Substitutions in a minibinder against a Pseudomonas aeruginosa Xre-like antitoxin

The target was the antitoxin Xre-like helix-turn-helix domain-containing protein from Pseudomonas aeruginosa.

Target sequence, possibly a single domain of the protein: MSALIKERPSADAVLAKAVLAAREQLGLTQLELAGIVGVDRSAISRWKTQGLRVDSKTGELALLLVRVYRALYALFGGPDQCLDRRQQLHFVG

Starting minibinder, 93 residues: DKIDKKFDQAEKLIDEILRKFPDDLTVRVILRVLKVFFKRLRKALKKGKLKDSEVKKEMKKILKLFKKVAKEEIGEAVWPSVKKLFEKMIKAI

In silico complex, binder last:
């Protein structure tokens, strides 16, 4: 069996991208995200370039946050829905 | 005021469950995200952006949404306790 070599982002990079997308869609500040996954805000800035280790406690919490976001998204329906903005309109002054 | 006391009661119940299952990362993430949504709603109330009736409506919407997420993501051993938490919070509103 030959190995297939493709240009793919690492699992760490994929997780970082997913959790940052979840943050944006849920409307979380970096401080709020940091509190959920148990890190300093400075660690989040590094995720964009360094990824987020999938085999870490923080990685486990981030993956769970992504799953929670996806479940919330499914309940609001449709790929075109801006869950974050609808939530902000109901909560934000 | 009455609504602010309902937020206090809800957060107290959440903290009881977090203490009961301190090693359950799924419970931790779901309930930490819920607390963030409640914090935003309390802030909108205090700023006068929402009436009490609107806040009550939004609290119920949020609780029902998170209950559905929790049902899907939380394991069978823990779910009965978390289900009771959500039911108590919804009933109290």
């Amino acid at each position: 069996m030959s190995a297939l070599i493709k240009e793919r982002p690492s699992a760490d990079a994929v997780l970082a991208k997913a959790v940052l997308a979840a943050r944006e869609q849920l409307g979380l500040t970096q401080l709020e995200l940091a509190g959920i996954v148990g890190v300093d805000r400075s660690a989040i800035s590094r995720w964009k370039t360094q990824g987020l280790r999938v085999d870490s406690k923080t990685g486990e919490l981030a993956l769970l946050l992504v799953r929670v976001y996806r479940a919330l998204y499914a309940l609001f329906g449709g790929p075109d829905q801006c869950l974050d903005r609808r939530q902000q309109l109901h909560f934000v002054g | 005021d009455k609504i602010d006391k309902k937020f206090d009661q809800a957060e107290k119940l959440i903290d009881e469950i977090l203490r009961k299952f301190p090693d359950d990362l799924t419970v931790r993430v779901i309930l930490r995200v819920l607390k963030v949504f409640f914090k935003r709603l309390r802030k909108a109330l205090k700023k006068g952006k929402l009436k009490d009736s609107e806040v009550k409506k939004e609290m119920k919407k949020i609780l029902k949404l998170f209950k559905k997420v929790a049902k899907e993501e939380i394991g069978e051993a823990v779910w009965p306790s978390v289900k009771k938490l959500f039911e108590k919070m919804i009933k109290a509103i």

All structures and binding effects were predicted by computation, and none was measured.

Step 1. E73D — predicted call: worse than the starting design. Binder E73, on helix 3, formed a salt bridge with target R67. Aspartate kept the charge and the bridge, but the binder moved on the target. Since aspartate is a methylene shorter, holding the pair together may have required a less favorable seating of the helix. The starting design remained the current lead.

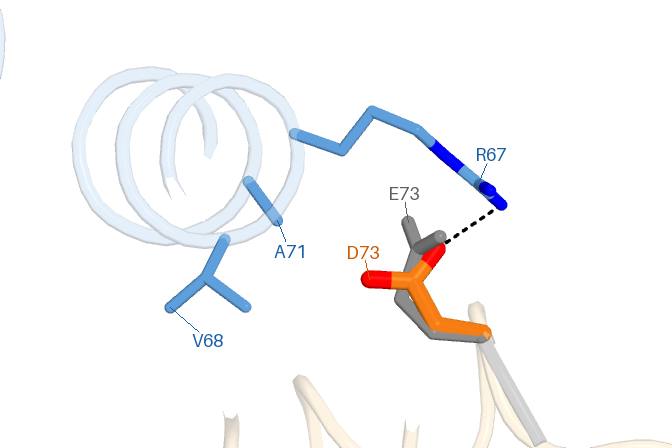
Binder E73D beside target R67, V68 and A71, with the old side chain in gray, the new one in orange and target residues in blue. Throughout, dashed lines are the polar contacts of just the one model drawn; the text follows the consensus of the predictions, so the two can differ.

Step 2. L25R/L65Y was logged against the current lead with a prediction of worse binding. On binder helix 2, L25 had rested against target K57, E60 and L61; arginine kept L61 and made a salt bridge with E60. On helix 3, binder L65 had met target L72, L75 and F76, and tyrosine traded F76 for A71. Both substitutions put polar groups where leucine had supplied nonpolar contact, which may have cost more than the new bridge returned. Their separate effects were unresolved, and neither was kept.

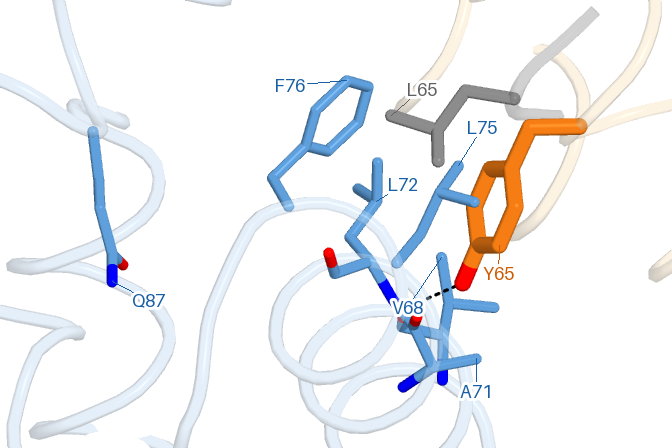
Binder L65Y among target A71, L72, L75 and F76.

Step 3. Given K68I, predicted binding to the target rose. Binder K68, on helix 3, lay against target L75, and isoleucine had the same partner. The likely gain was in the character of that contact: lysine offers a flexible chain ending in a charge, whereas isoleucine presents a compact hydrocarbon surface well suited to a leucine. K68I was carried forward in the current lead.

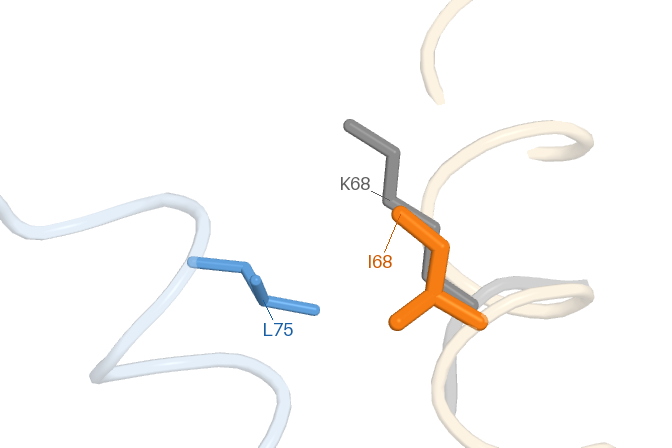
Binder K68I next to target L75.

Step 4. L25I/R40V — predicted call: far worse. In the current lead, binder L25 met target K57, E60 and L61, while binder R40, further along helix 2, hydrogen-bonded to the backbone of target G27 and paired with target E32. The variant could not be placed reliably, so its contacts were unknown. Valine cannot make either of arginine's polar interactions, a plausible source of the loss, although the branched isoleucine could also have contributed. The pair was discarded.

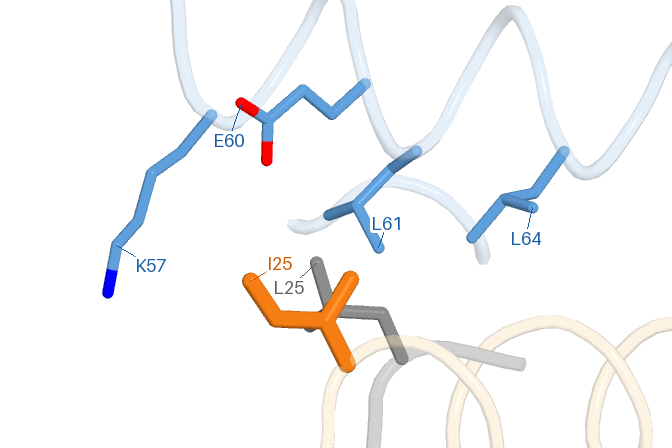
Binder L25I with target K57, E60, L61 and L64.

Step 5. R28W/F37S, set against the current lead, was computed to be far worse. Both sites lie on binder helix 2. R28 had leaned on target L61, while tryptophan instead hydrogen-bonded to the backbone of target I36. F37 had covered target L26, while serine only grazed target F91. Binder F66 picked up target F91, and binder R32 lost its packing against target I36. Removing the aromatic ring at 37, adding a rigid one at 28, or both may have spoiled the helix's fit. Neither was retained.

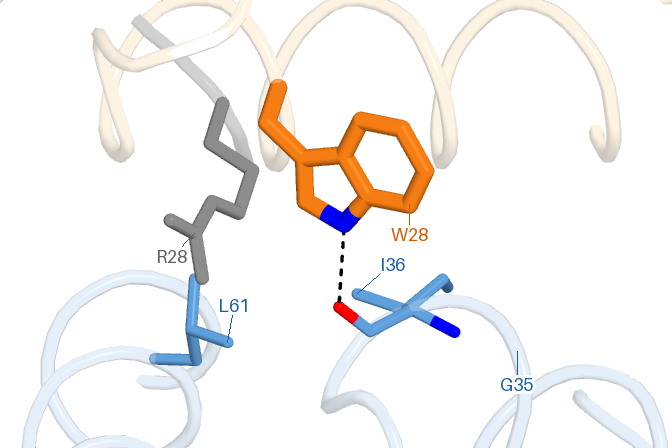
Binder R28W near target G35, I36 and L61.

Step 6. With R40K/V69E, modelled binding dropped sharply. Binder V69, on helix 3, had nestled among target V68, A71 and L72; glutamate left that patch and just brushed target R67. Binder K40 touched target L26 in place of arginine's links to G27 and E32. The binder slid, bringing its I30, V33 and F37 onto target L64, V68 and L72 respectively, and giving up contacts with target E60 and G35. A carboxylate facing a nonpolar patch was a likely cause, but this pair alone could not establish it. The lead was unchanged.

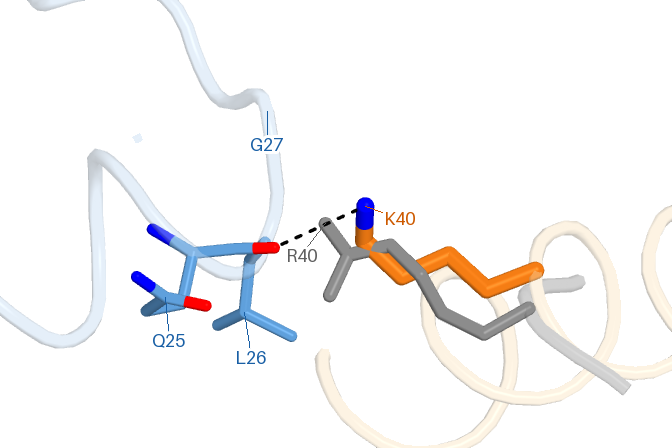
Binder R40K with target Q25, L26 and G27, the old binder superposed on the new pose.

Step 7. V69E alone — predicted call: far worse. Binder residue 69 again lost target V68, A71 and L72, this time making a backbone hydrogen bond to target R67. The binder was displaced, with its L25 leaving target E60 and its V36 leaving target L28. New contacts from binder R28 and I30 did not compensate. V69E was thus sufficient for a large loss, probably because burying a charge in that patch would strip it of water with no partner in return. Valine stayed.

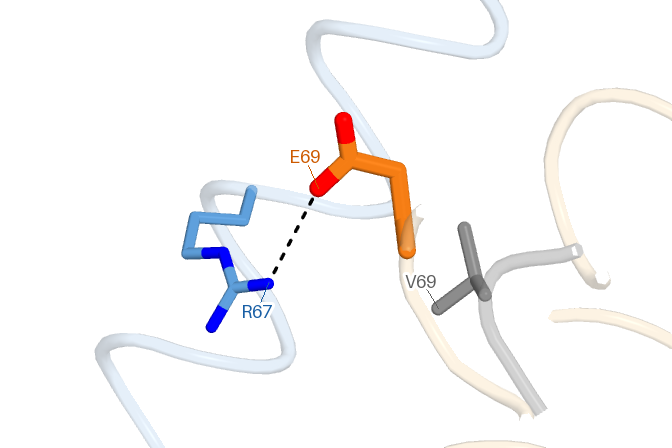
Binder V69E and target R67, with the old binder overlaid on the new pose.

Step 8. F66K/V69S was logged as far worse than the current lead in predicted binding. Binder F66 and V69, about a turn apart on helix 3, had shared target L72, with V69 also reaching target V68 and A71. No dependable arrangement emerged for the variant. Exchanging both hydrophobic side chains for a charged one and a small polar one presumably removed the surface that located this helix, though the share of each was unknown. Both were set aside.

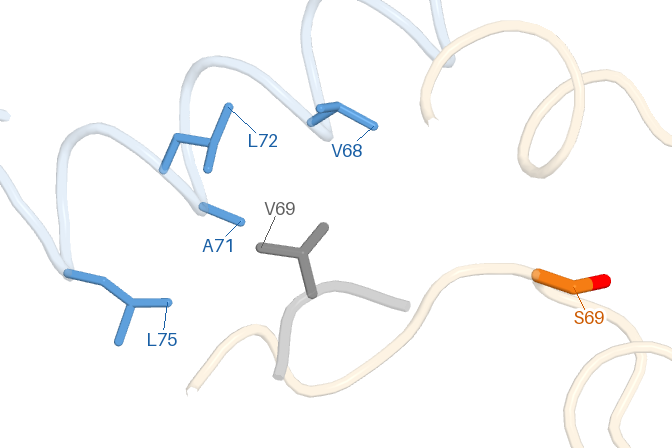
Binder V69S with target V68, A71, L72 and L75, the variant superposed on the earlier design's pose.

Step 9. Given L25P/R32K, expected binding rose. Binder L25 had contacted target K57, E60 and L61, whereas proline sat against E60 and L64. Binder K32 kept arginine's contact with target I36 but not its hydrogen bond to the G35 backbone. Meanwhile binder R28 gained hydrogen bonds to the backbone of target G35 and I36. Proline is often tolerated near the start of a helix, as here on helix 2, and lysine may have left room for R28 to reach those backbone groups. Neither could be credited alone, and both entered the current lead.

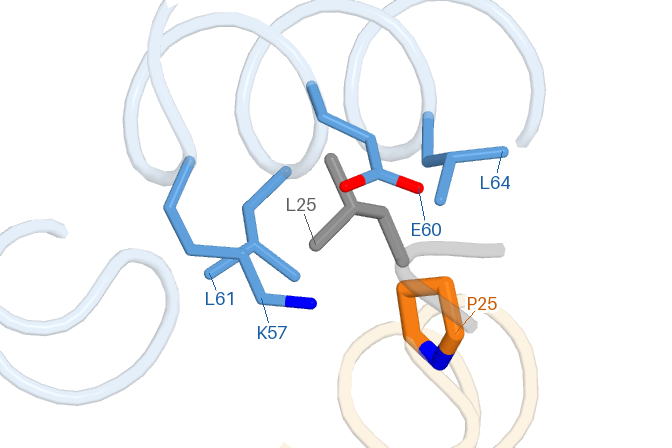
Binder L25P beside target K57, E60, L61 and L64.

Step 10. K32G — predicted call: about the same. Binder K32 had lain across target I36, and glycine made only marginal contact with it. That side chain therefore seemed to contribute little, perhaps because binder R28 already held this stretch of target backbone. With no clear gain, the current lead kept lysine.

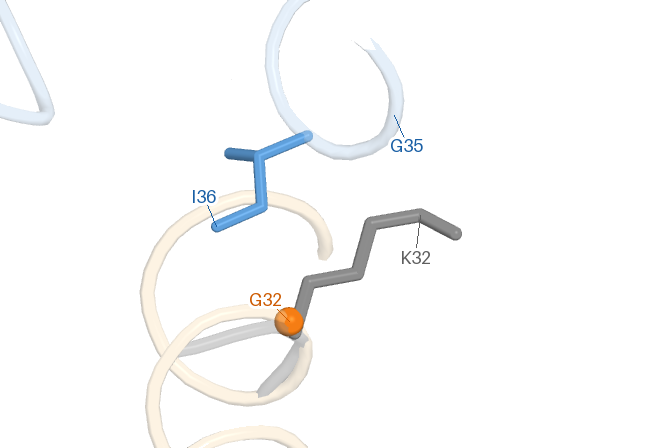
Binder K32G opposite target G35 and I36.

Step 11. R40K/E58K, compared with the current lead, gave a far worse prediction. Binder R40 had engaged target G27, E32 and V92; lysine instead hydrogen-bonded to the L26 backbone and touched L26 and L83. On helix 3, binder E58 had contacted target F91, while K58 lay against target C82 and hydrogen-bonded to its backbone. The binder settled differently, with its P25 exchanging target E60 and L64 for L61. The lysines may have favored a poorer seating, but the loss could not be assigned to either. Neither was adopted.

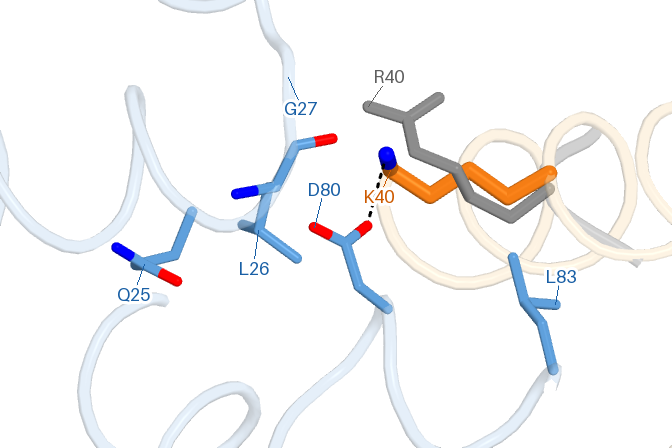
Binder R40K near target L26, G27, D80 and L83, with the old binder aligned to the new pose.

Step 12. With R28Q/K61A, computed binding fell steeply. Binder R28 had hydrogen-bonded to the backbone of target G35 and I36 while resting on target L61; the shorter, neutral glutamine found no lasting partner. Binder K61, on helix 3, had made no persistent contact, and alanine only skimmed target R85. Binder K32 took up a bond to target G35 and binder V33 met target I36, without rescuing the design. The contacts pointed toward the loss of R28, although it was not tested alone. The current lead stood.

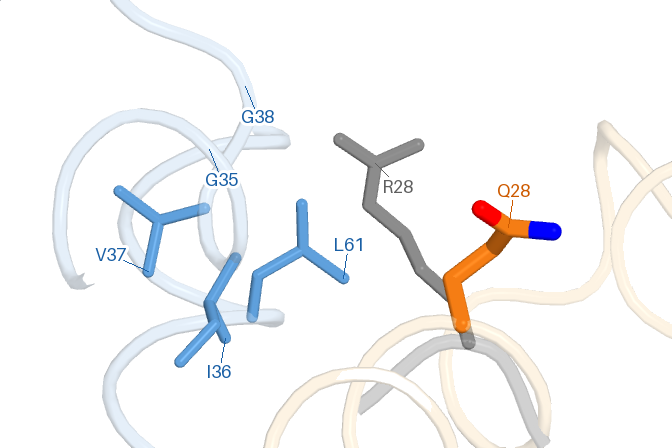
Binder R28Q with target G35, I36, V37, G38 and L61.

Step 13. V36I/E58R — predicted call: better. Binder V36, on helix 2, had touched target L28 and E32. Isoleucine kept both and also reached target I36, a modest extension of nonpolar contact that could account for the gain. Binder R58 gave up glutamate's contact with target F91 and had no regular partner, and binder L65 lost target L72. An indirect effect of the charge reversal could not be excluded. Both substitutions joined the current lead.

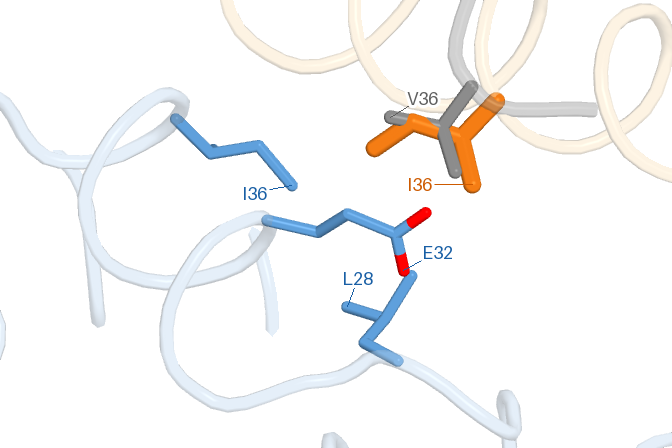
Binder V36I facing target L28, E32 and I36.

Step 14. K5R/V69E was logged against the current lead with a prediction of far worse binding. Binder position 5, on helix 1, did not consistently meet the target as lysine or arginine. Binder E69 abandoned target V68, A71 and L72 for a glancing contact with R67, and the binder took a different pose altogether. Given step 7, the glutamate was the likelier cause. The pair was dropped.

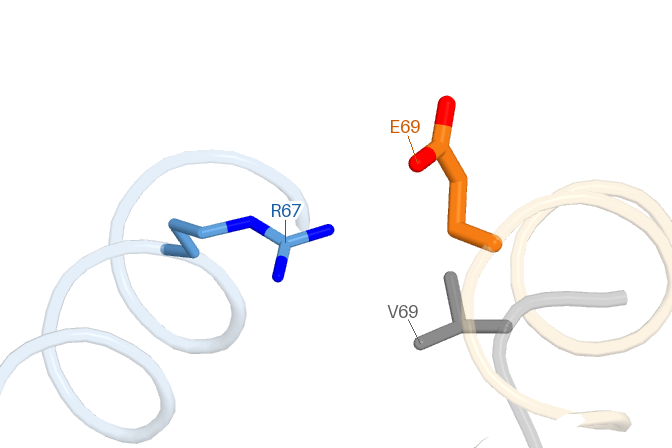
Binder V69E near target R67, the old binder fitted onto the new pose.

Step 15. Given V69E by itself, predicted binding fell far below that of the current lead. Here the glutamate formed a salt bridge with target R67, but still surrendered valine's contacts with target V68, A71 and L72. As the binder moved, its T26 and I30 met target L64, its P25 left E60 and L64 for L61, and its R28 left L61. An attractive charge pair was apparently a poor exchange for the hydrophobic fit, and V69 was retained.

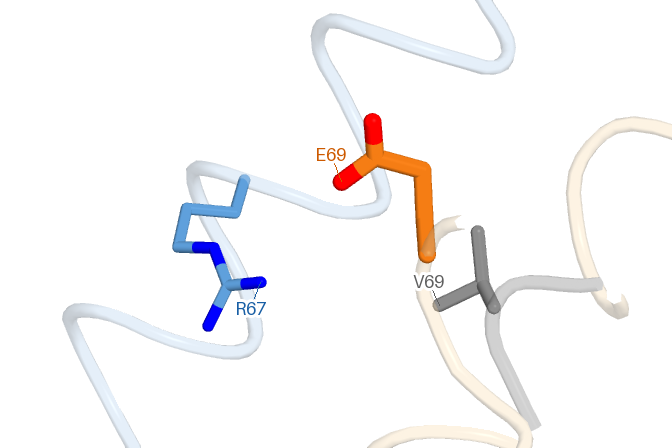
Binder V69E alongside target R67, with the old binder placed over the new pose.

Step 16. F37L/R40K — predicted call: no real difference. Binder F37 had contacted target L26 and L89, while leucine found another hydrophobic partner in target F91. Binder K40 preserved both the hydrogen bond to the target G27 backbone and the salt bridge with E32, and added contact with V92. Lysine could evidently do arginine's job in this setting, which cautioned against blaming R40K alone for steps 6 and 11. The current lead kept F37 and R40.

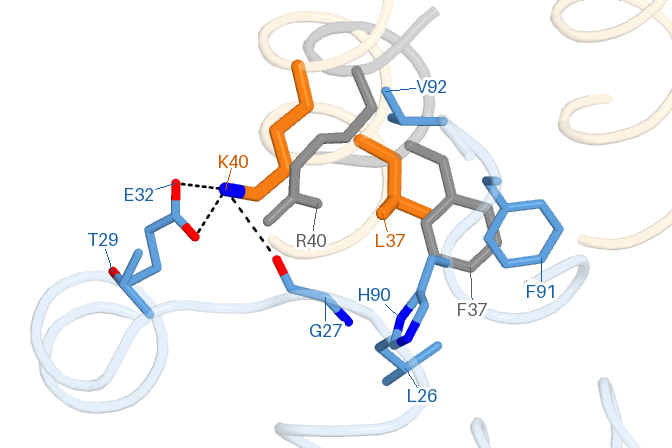
Binder F37L/R40K with target L26, G27, E32, F91 and V92.

Step 17. T26I/F37L, set against the current lead, was modelled as worse. Binder T26, early in helix 2, had scarcely reached target L64, and isoleucine made fuller contact. Binder L37 met target L72 and F91 in place of L26 and L89. Although other contacts appeared, binder P25 traded target E60 and L64 for L61, and binder R28 lost its bond to target G35. Since F37L had been tolerated alongside R40K, suspicion fell on the larger residue at 26, which may have disturbed its neighbors. Neither substitution was kept.

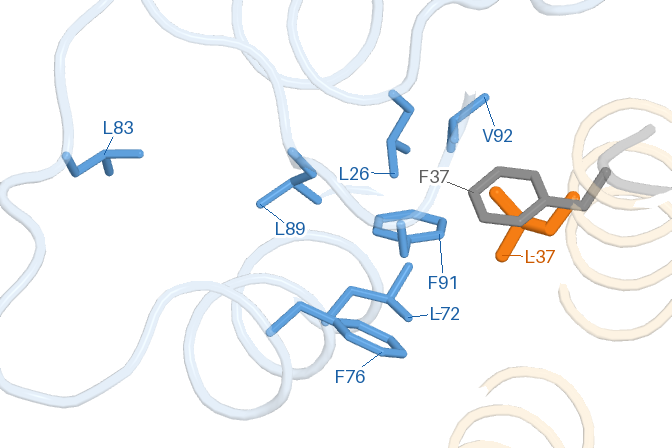
Binder F37L among target L26, L72, L89 and F91.

Step 18. With T26I/I62L, expected binding dropped by a large margin. Binder I26 again pressed more closely on target L64 than threonine had, while position 62, on helix 3, lacked a consistent target partner before and after. Binder R40 gained a hydrogen bond to the target L26 backbone, and binder L65 regained target L72. These contacts did not explain the loss. T26I was common to this step and the previous one but was never isolated. The pair was rejected.

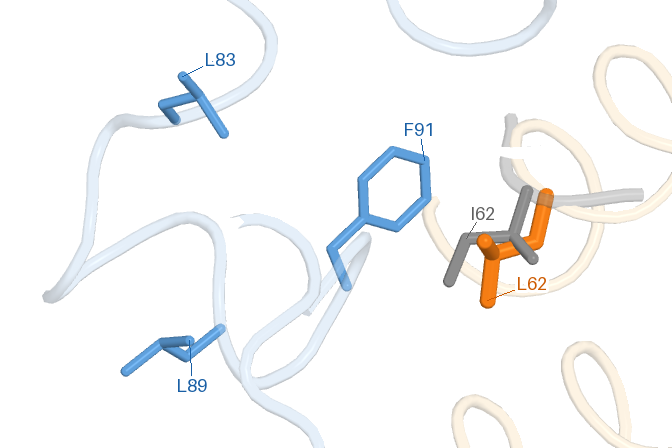
Binder I62L with target L83, L89 and F91.

The best design overall was the lead from step 13, carrying L25P/R32K/V36I/E58R/K68I. It was predicted to bind far better than the starting design, and its interface was modelled with confidence.

Final sequence: DKIDKKFDQAEKLIDEILRKFPDDPTVRVILKVLKIFFKRLRKALKKGKLKDSEVKKRMKKILKLFKIVAKEEIGEAVWPSVKKLFEKMIKAI

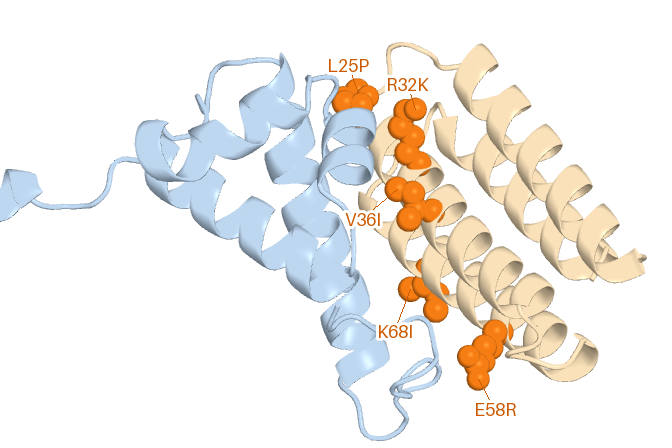
The whole final complex, with the target in pale blue, the binder in pale orange and side chains that differ from the start as orange spheres.

The predictions favored a binder that laid a hydrophobic face, built from helices 2 and 3, across the target's nonpolar helical surface. The clearest requirement was at binder position 69, where valine fitted target V68, A71 and L72. Around it, binder F66 covered target L72, binder L65 met target L75 and F76, and isoleucine suited binder position 68 better than lysine. On helix 2, binder V29 contacted target I36, L61, L64 and L65, and binder I30 met target V68, though neither was varied. Proline at binder 25 and isoleucine at binder 36 each arrived as part of a favorable pair.

Around that face, the predictions favored long charged side chains with specific partners: arginine at binder 28 for the backbone of target G35 and I36, arginine at 40 (or lysine, when accompanied by F37L) for target G27 and E32, and glutamate over aspartate at 73 for target R67. Binder position 37 appeared to want a sizeable hydrophobic residue, while position 32 tolerated even glycine.

The chief thing to avoid was glutamate at binder 69, even when it gained a salt bridge. Pairs that put polar residues at binder 37, 65 or 66, removed the positive charge at 28 or 40, or included T26I were also disfavored, with individual responsibility less certain. Every substitution or pair that displaced the binder lowered predicted binding, whatever new contacts it made.